# A nanobody against a DjlA N-terminal domain

A methionine in a short loop, next to an arginine and flanked by helices, is the most distinctive residue of the site studied here. The target was a co-chaperone DjlA N-terminal domain-containing protein from Pseudomonadota, and the binder was a nanobody.

Target sequence: MLARRELDAQEALVCTMVLVAAADGRMSDREIGVMSGLVQTLPVFHTFSSEQLQSATGMAAELLGQEDGLAQAARLIRAALGDRLRETAYALACEVIAADHAVGQTALQMLDFVRTELHLDPLVAAALERGVRARYQTA

Starting nanobody: QVQLVESGGGLVQPGGSLRLSCAASRSISGFVAVGWYRQAPGKERESVASHVLGRFENYADSVKGRFTISRDNAKNTVYLQMNSLKPEDTAVYYCTTKDVFPPRRSWGQGTQVTVSS

Predicted complex (target, then binder):
């Protein structure tokens, strides 16, 4: 089995979303739809095809199945993203969480893991969480 | 903490089929990966098939097109359908699960598959 040695930035963003989406052990069709929508609309993913999304998602899934896959994923994501895109990664992770109406404790723990491994300023992380959550509130 | 019990192994002629089952003591829907490894005498344990995130099936090149992994979450059971068996498939087959958080892998005791004339 071949393991990836490096990710590009777009792959790292997808991998970040997969970690949070898969925190309870599987990915729902809803979470895949959210990820697809983000990839199709956000400037950071320009020229990133649906085939690339499928490939990056499969790569992230393969990583999570490996012995030290979570730690390896965190290392690869951190190495691929500069400070600006680490904020982007966290915002995308928050989007996946906010779009899922049945969020469990494991998904919230994974979000906290992502924040920690990306070395995000707590004030920045809180602002991103609030901004994303505001988009999904009702009444 | 999950107990995994394999069954369905045995002696079979080349070209034959077997279906392995793995009964889990707890729900399997929460594991990031469920799958099958095998170990032949004198060889390293190798991945055979896995079902990851409830969506992705992965197979070793040597078994693609012949083996199929499946799962029944209601029965907490993982299956491996093995068709067109060859003597090189002779091994102890192990069921395995992997958690996301904390990352942890569990193994069954294994079931012997012997393919011989």
């Amino acid at each position: 089995m071949l393991a990836r040695r490096e990710l590009d930035a777009q792959e790292a963003l997808v991998c970040t979303m997969v970690l949070v989406a898969a925190a309870d052990g599987r990915m729902s069709d809803r979470e895949i739809g959210v990820m697809s929508g983000l990839v199709q609309t956000l400037p950071v993913f320009h020229t990133f095809s649906s085939e690339q999304l499928q490939s990056a998602t499969g790569m992230a899934a393969e990583l999570l199945g490996q012995e030290d896959g979570l730690a390896q994923a965190a290392r690869l994501i951190r190495a691929a993203l500069g400070d600006r895109l680490r904020e982007t990664a966290y915002a995308l992770a928050c989007e996946v969480i906010a779009a899922d109406h049945a969020v469990g404790q494991t998904a919230l723990q994974m979000l906290d893991f992502v924040r920690t491994e990306l070395h995000l300023d707590p004030l920045v992380a809180a602002a991103l969480e609030r901004g994303v959550r505001a988009r999904y509130q009702t009444a | 903490q999950v107990q995994l019990v394999e069954s369905g192994g045995g002696l079979v002629q080349p070209g034959g089929s077997l279906r392995l089952s793995c009964a889990a003591s707890r729900s399997i829907s929460g594991f990031v990966a469920v799958g099958w490894y095998r170990q032949a005498p004198g060889k390293e344990r190798e991945s055979v098939a896995s079902h990851v995130l409830g969506r992705f099936e992965n197979y070793a090149d040597s078994v693609k097109g012949r083996f199929t992994i499946s799962r029944d979450n209601a029965k907490n059971t993982v299956y491996l359908q093995m068709n067109s068996l060859k003597p090189e498939d002779t091994a102890v087959y192990y069921c395995t699960t992997k958690d996301v958080f904390p990352p942890r892998r569990s193994w069954g005791q294994g079931t012997q598959v012997t393919v011989s004339s």

All structures and outcomes were computed, and none was measured. Residues are numbered sequentially along each chain, without an antibody numbering scheme. Each round tested a nanobody substitution against the parent, the best design up to that point. The starting nanobody had no reliably predicted pose.

## Side chains of CDR2 and CDR3

The first round, R55V in CDR2, ranked worse. It exchanged a long cation for a short, branched hydrocarbon, but neither version docked convincingly, so contacts could not explain the difference.

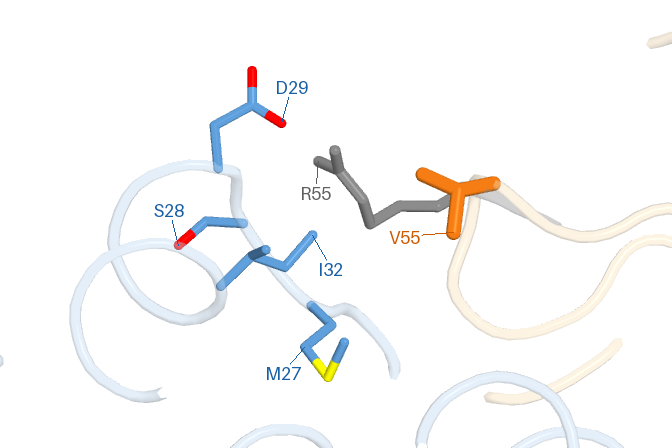
R55V near target M27, S28, D29 and I32, with the old side chain gray, the new one orange and target residues blue. The close-ups each come from a single predicted structure, whose polar contacts are dashed; only those that persist from model to model count as bonds in the text.

F101H in CDR3 was also predicted to diminish binding. The ring became smaller and more polar, and the placement of the nanobody remained uncertain.

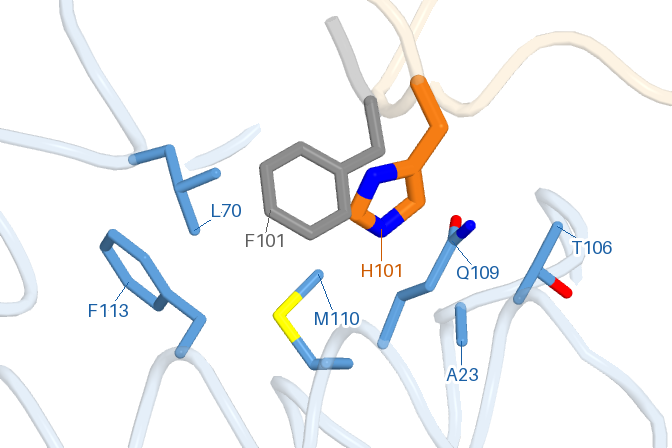
F101H near target L70, T106, Q109, M110 and F113.

F56A, which removed an aromatic ring from CDR2, was expected to hurt. Again there was no dependable pose to interpret, and the starting sequence remained the parent.

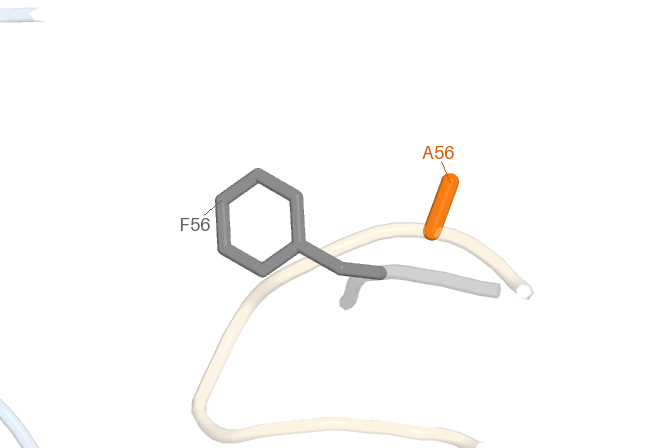
F56A in superimposed binders, with no target residue close enough to draw.

R105H in CDR3 ranked better and was carried forward. The nanobody now had a defined pose, in which the compact histidine only grazed target E67. So faint a contact did not by itself explain the gain.

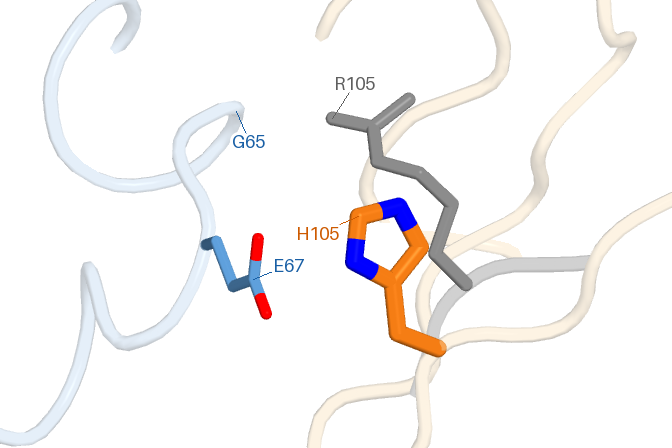
R105H near target G65 and E67.

## CDR2 between the methionine loop and a helix

L53K in CDR2 was predicted to diminish binding sharply. The parent's leucine had rested against target A22, M27 and A61 and formed a backbone-to-backbone hydrogen bond with M27. With lysine, no credible pose remained, probably because a charge was poorly tolerated among these nonpolar side chains.

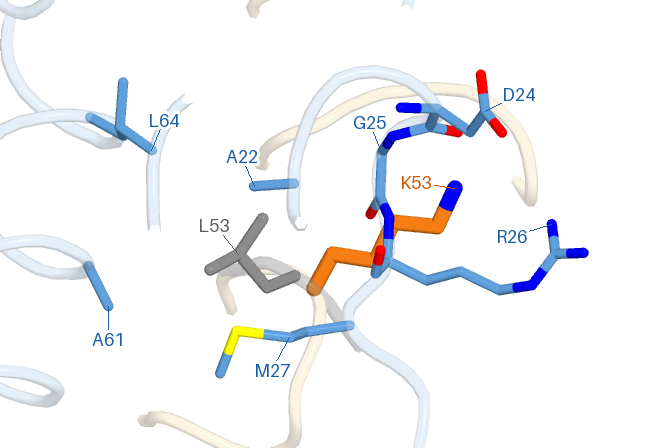
L53K in superimposed binders, near target A22, G25, R26, M27, A61 and L64.

With N58F, also in CDR2, the modelled interface improved greatly, giving a new parent. Asparagine had contacted only target E62, whereas phenylalanine also covered A61, plausibly burying a nonpolar patch of the helix. CDR3 gained contacts too, with nanobody V100 against target M110, P103 against L70 and H105 against E67.

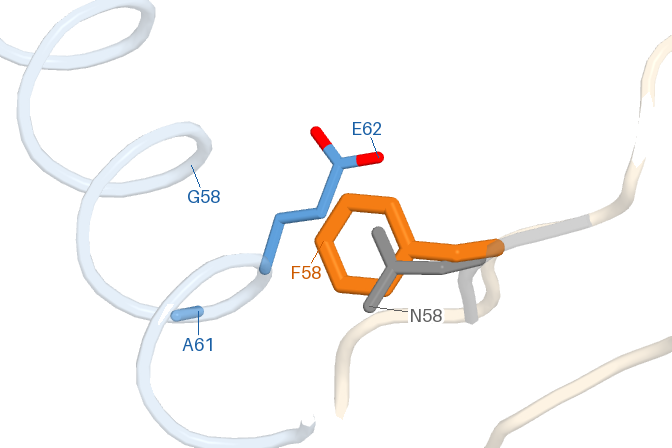
N58F beside target G58, A61 and E62.

F58P ranked far worse. Proline kept the contact with target E62 but lost A61, and a new contact between nanobody A33 and target G65 did not compensate. The small ring presumably lacked the reach of phenylalanine, and it may also have strained the backbone.

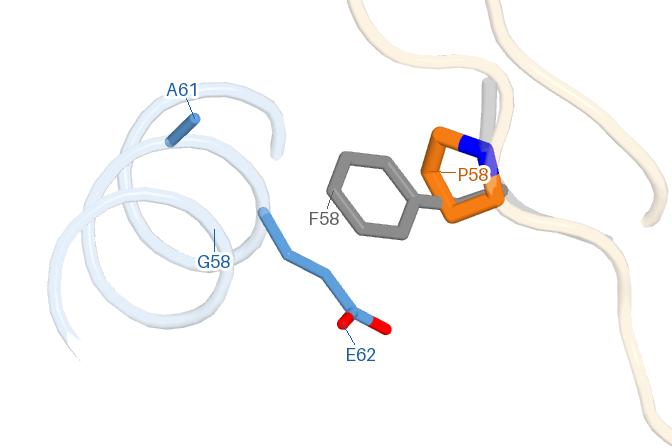
F58P beside target G58, A61 and E62.

G54E in CDR2 was predicted to boost binding and was retained. Glycine had merely brushed target G25 and R26, while glutamate lay against R26. The neighbouring nanobody L53 gained contact with G25, although V100 lost M110. Opposite charges may have favored the pairing with R26, but no salt bridge was modelled.

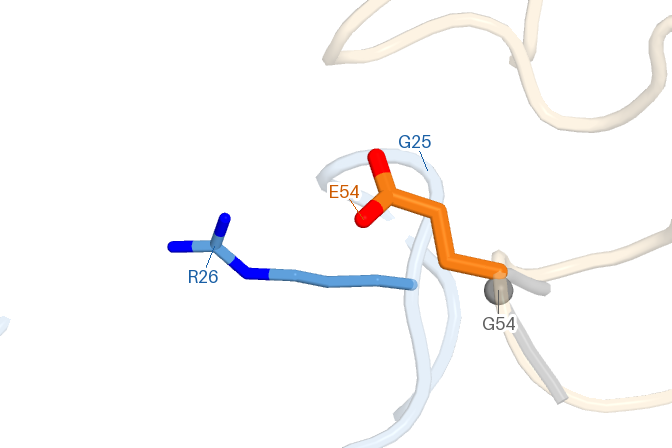
G54E next to target G25 and R26.

## CDR1 and the base of CDR3

The modelled interface deteriorated with F31W in CDR1. Both rings scarcely reached target G25, so the larger one added nothing locally. Nanobody V100 lost target A23 and P103 lost L70, suggesting that the extra bulk had disturbed CDR3.

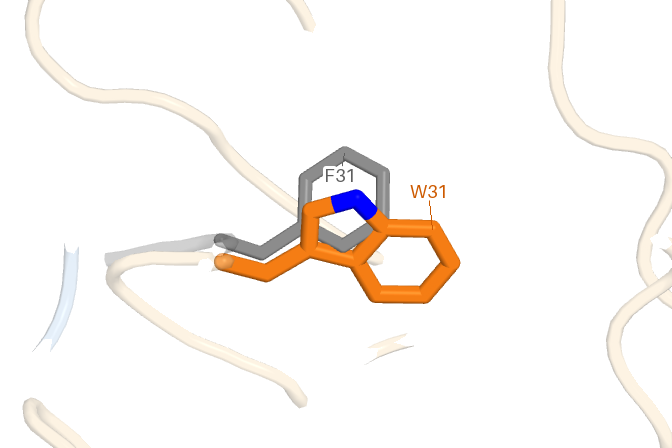
F31W, with no target residue close enough to draw.

K98W, near the start of CDR3, was expected to hurt considerably. Tryptophan kept the lysine's contacts with target G65 and Q66 and added E67, but nanobody V100 and P103 again lost A23 and L70. The bulky ring may have displaced the loop, and it also removed a positive charge near an acidic stretch of the target.

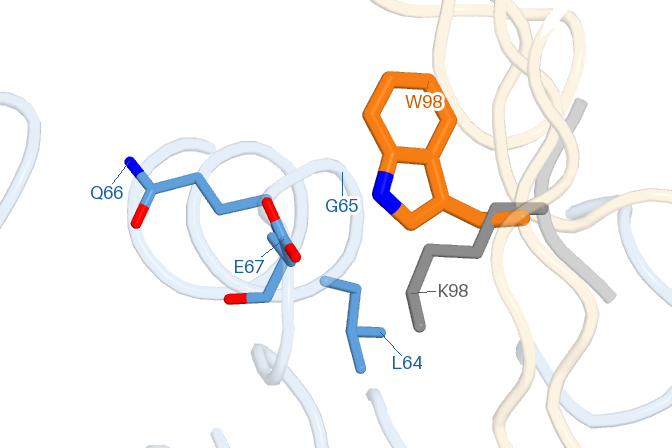
K98W beside target L64, G65, Q66 and E67.

## Charge and shape along CDR2

R55N ranked worse. The arginine had formed a salt bridge with target D29, hydrogen-bonded to the M27 backbone and leaned on I32, whereas asparagine made no lasting contact. Nanobody L53 lost its backbone bond to M27 and E54 left R26, although V100 regained M110. Together with the earlier valine result, this suggested a need for arginine's length and charge.

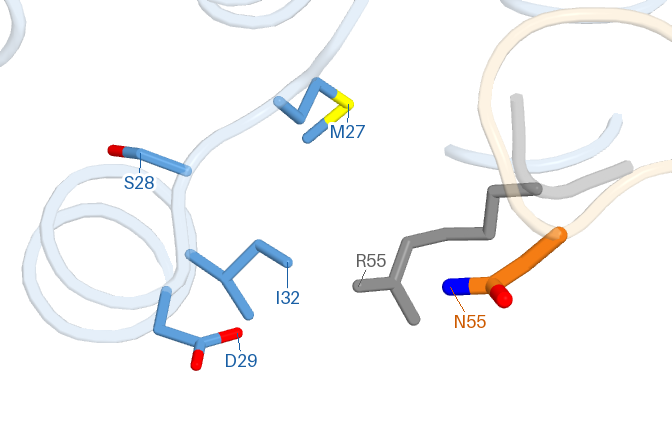
R55N near target M27, S28, D29 and I32.

E54W was predicted to weaken binding substantially. Tryptophan still lay against target R26, but nanobody L53 lost G25. Contact with R26 alone was apparently insufficient, and a slimmer, acidic side chain seemed to suit this loop better.

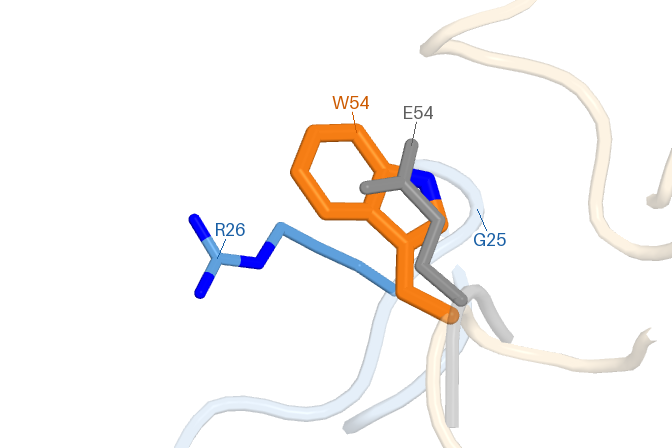
E54W next to target G25 and R26.

With F58Y, the modelled interface deteriorated markedly. Tyrosine kept target E62 and hydrogen-bonded to the backbone of target G58, but it lost A61, and nanobody F56 lost G58. Accommodating the hydroxyl may have shifted the ring. Of the residues tried here, only phenylalanine covered A61.

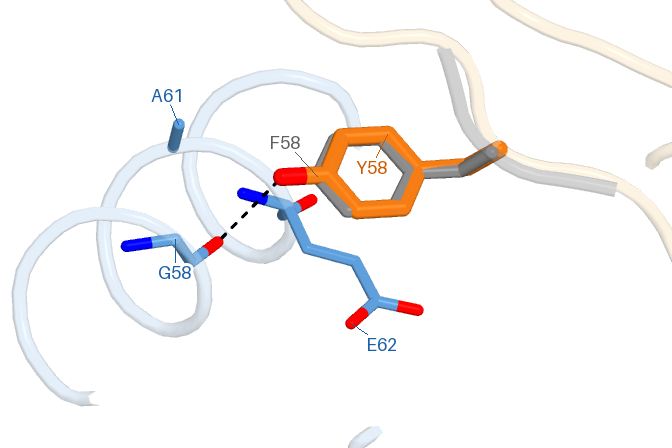
F58Y beside target G58, A61 and E62.

## CDR3 along the acidic loop

P102S in CDR3 was expected to help and became part of the parent. Neither residue touched the target consistently, but the surrounding contacts changed. Nanobody P103 formed a backbone-to-backbone hydrogen bond with target D68, H105 bonded to the G65 backbone, and V100 recovered M110. In exchange, nanobody K98 lost Q66, F101 lost F113 and P103 lost L70. Removing the rigid proline probably let the loop settle into a better hydrogen-bonding arrangement.

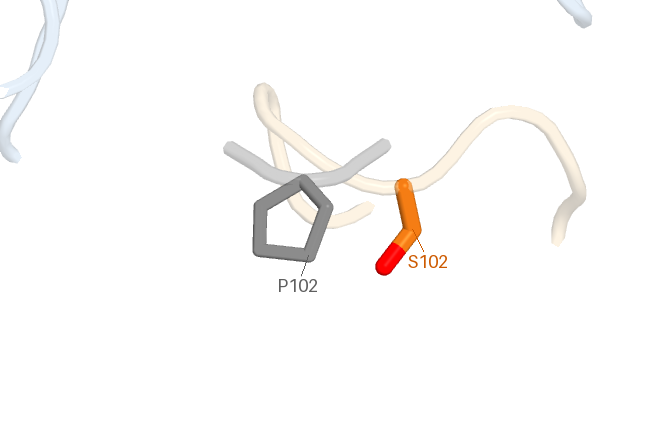
P102S in superimposed binders, with no target residue close enough to draw.

R104F, further along CDR3, left predicted binding about unchanged and was not kept. Phenylalanine rested on target E67, which arginine had only skimmed, while nanobody K98 gained Q66 and E67 and P103 packed against D68. However, H105 lost its hydrogen bond to E67, which may have cancelled these gains.

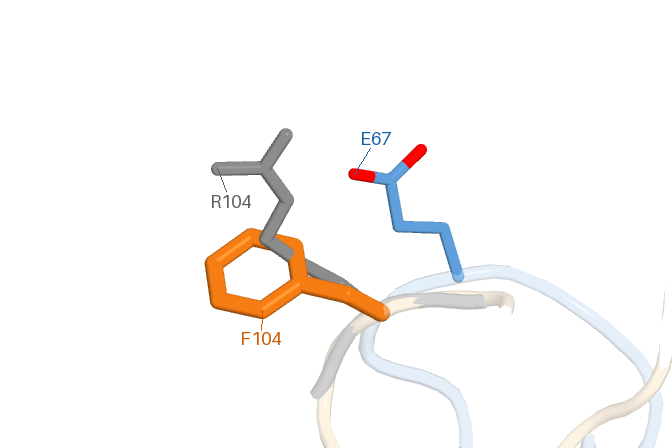
R104F next to target E67.

## The nonpolar patch beside M27

L53W in CDR2 ranked worse. Tryptophan preserved the leucine's contacts, including the backbone bond to target M27, and extended to V18, A60 and L64, while nanobody R55 gained packing against M27. In CDR3, however, V100 lost target A23 and F101 lost T106. Filling this patch more fully seemed to come at the expense of the fit elsewhere.

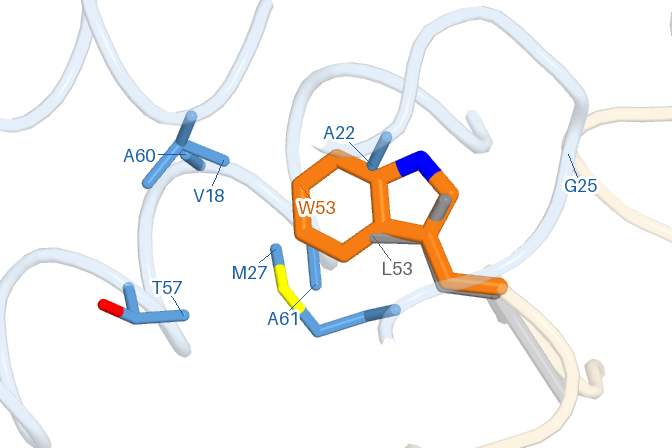
L53W among target V18, A22, G25, M27, T57, A60 and A61.

## The resulting interface

The best design carried G54E/N58F/P102S/R105H. It ranked far better than the starting nanobody and had a confidently predicted interface.

Final sequence: QVQLVESGGGLVQPGGSLRLSCAASRSISGFVAVGWYRQAPGKERESVASHVLERFEFYADSVKGRFTISRDNAKNTVYLQMNSLKPEDTAVYYCTTKDVFSPRHSWGQGTQVTVSS

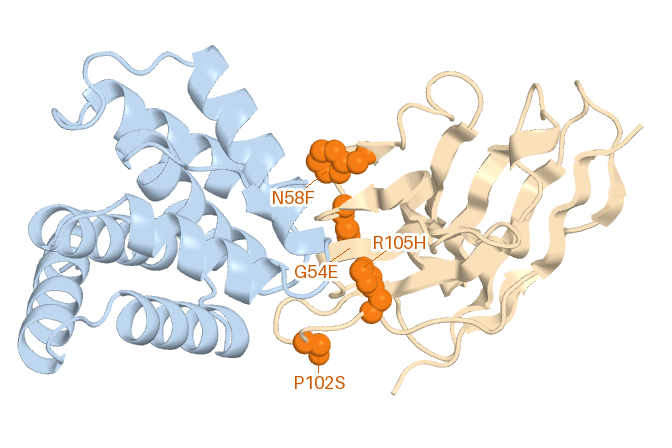
The final complex, with the target pale blue, the nanobody pale orange and the side chains that differ from the start as orange spheres.

The predictions favored a CDR2 fitted closely around target M27. Position 53 called for a medium-sized hydrophobic residue, with leucine contacting A22, M27 and A61 and pairing with the M27 backbone. Glutamate at 54 suited R26, and arginine at 55 reached D29. Phenylalanine was preferred both at 56, against M27 and the T57–A61 stretch of helix, and at 58, over A61 and E62.

In CDR3, the models favored nonpolar V100 and F101 against the target surface around M110, serine over proline at 102, and histidine at 105 bonding to G65 and E67. Position 104 tolerated either arginine or phenylalanine. They disfavored lysine at 53, short side chains at 55, proline or tyrosine at 58, and tryptophan at 31, 53, 54 or 98. Added contacts were not expected to help when they came at the cost of the existing fit.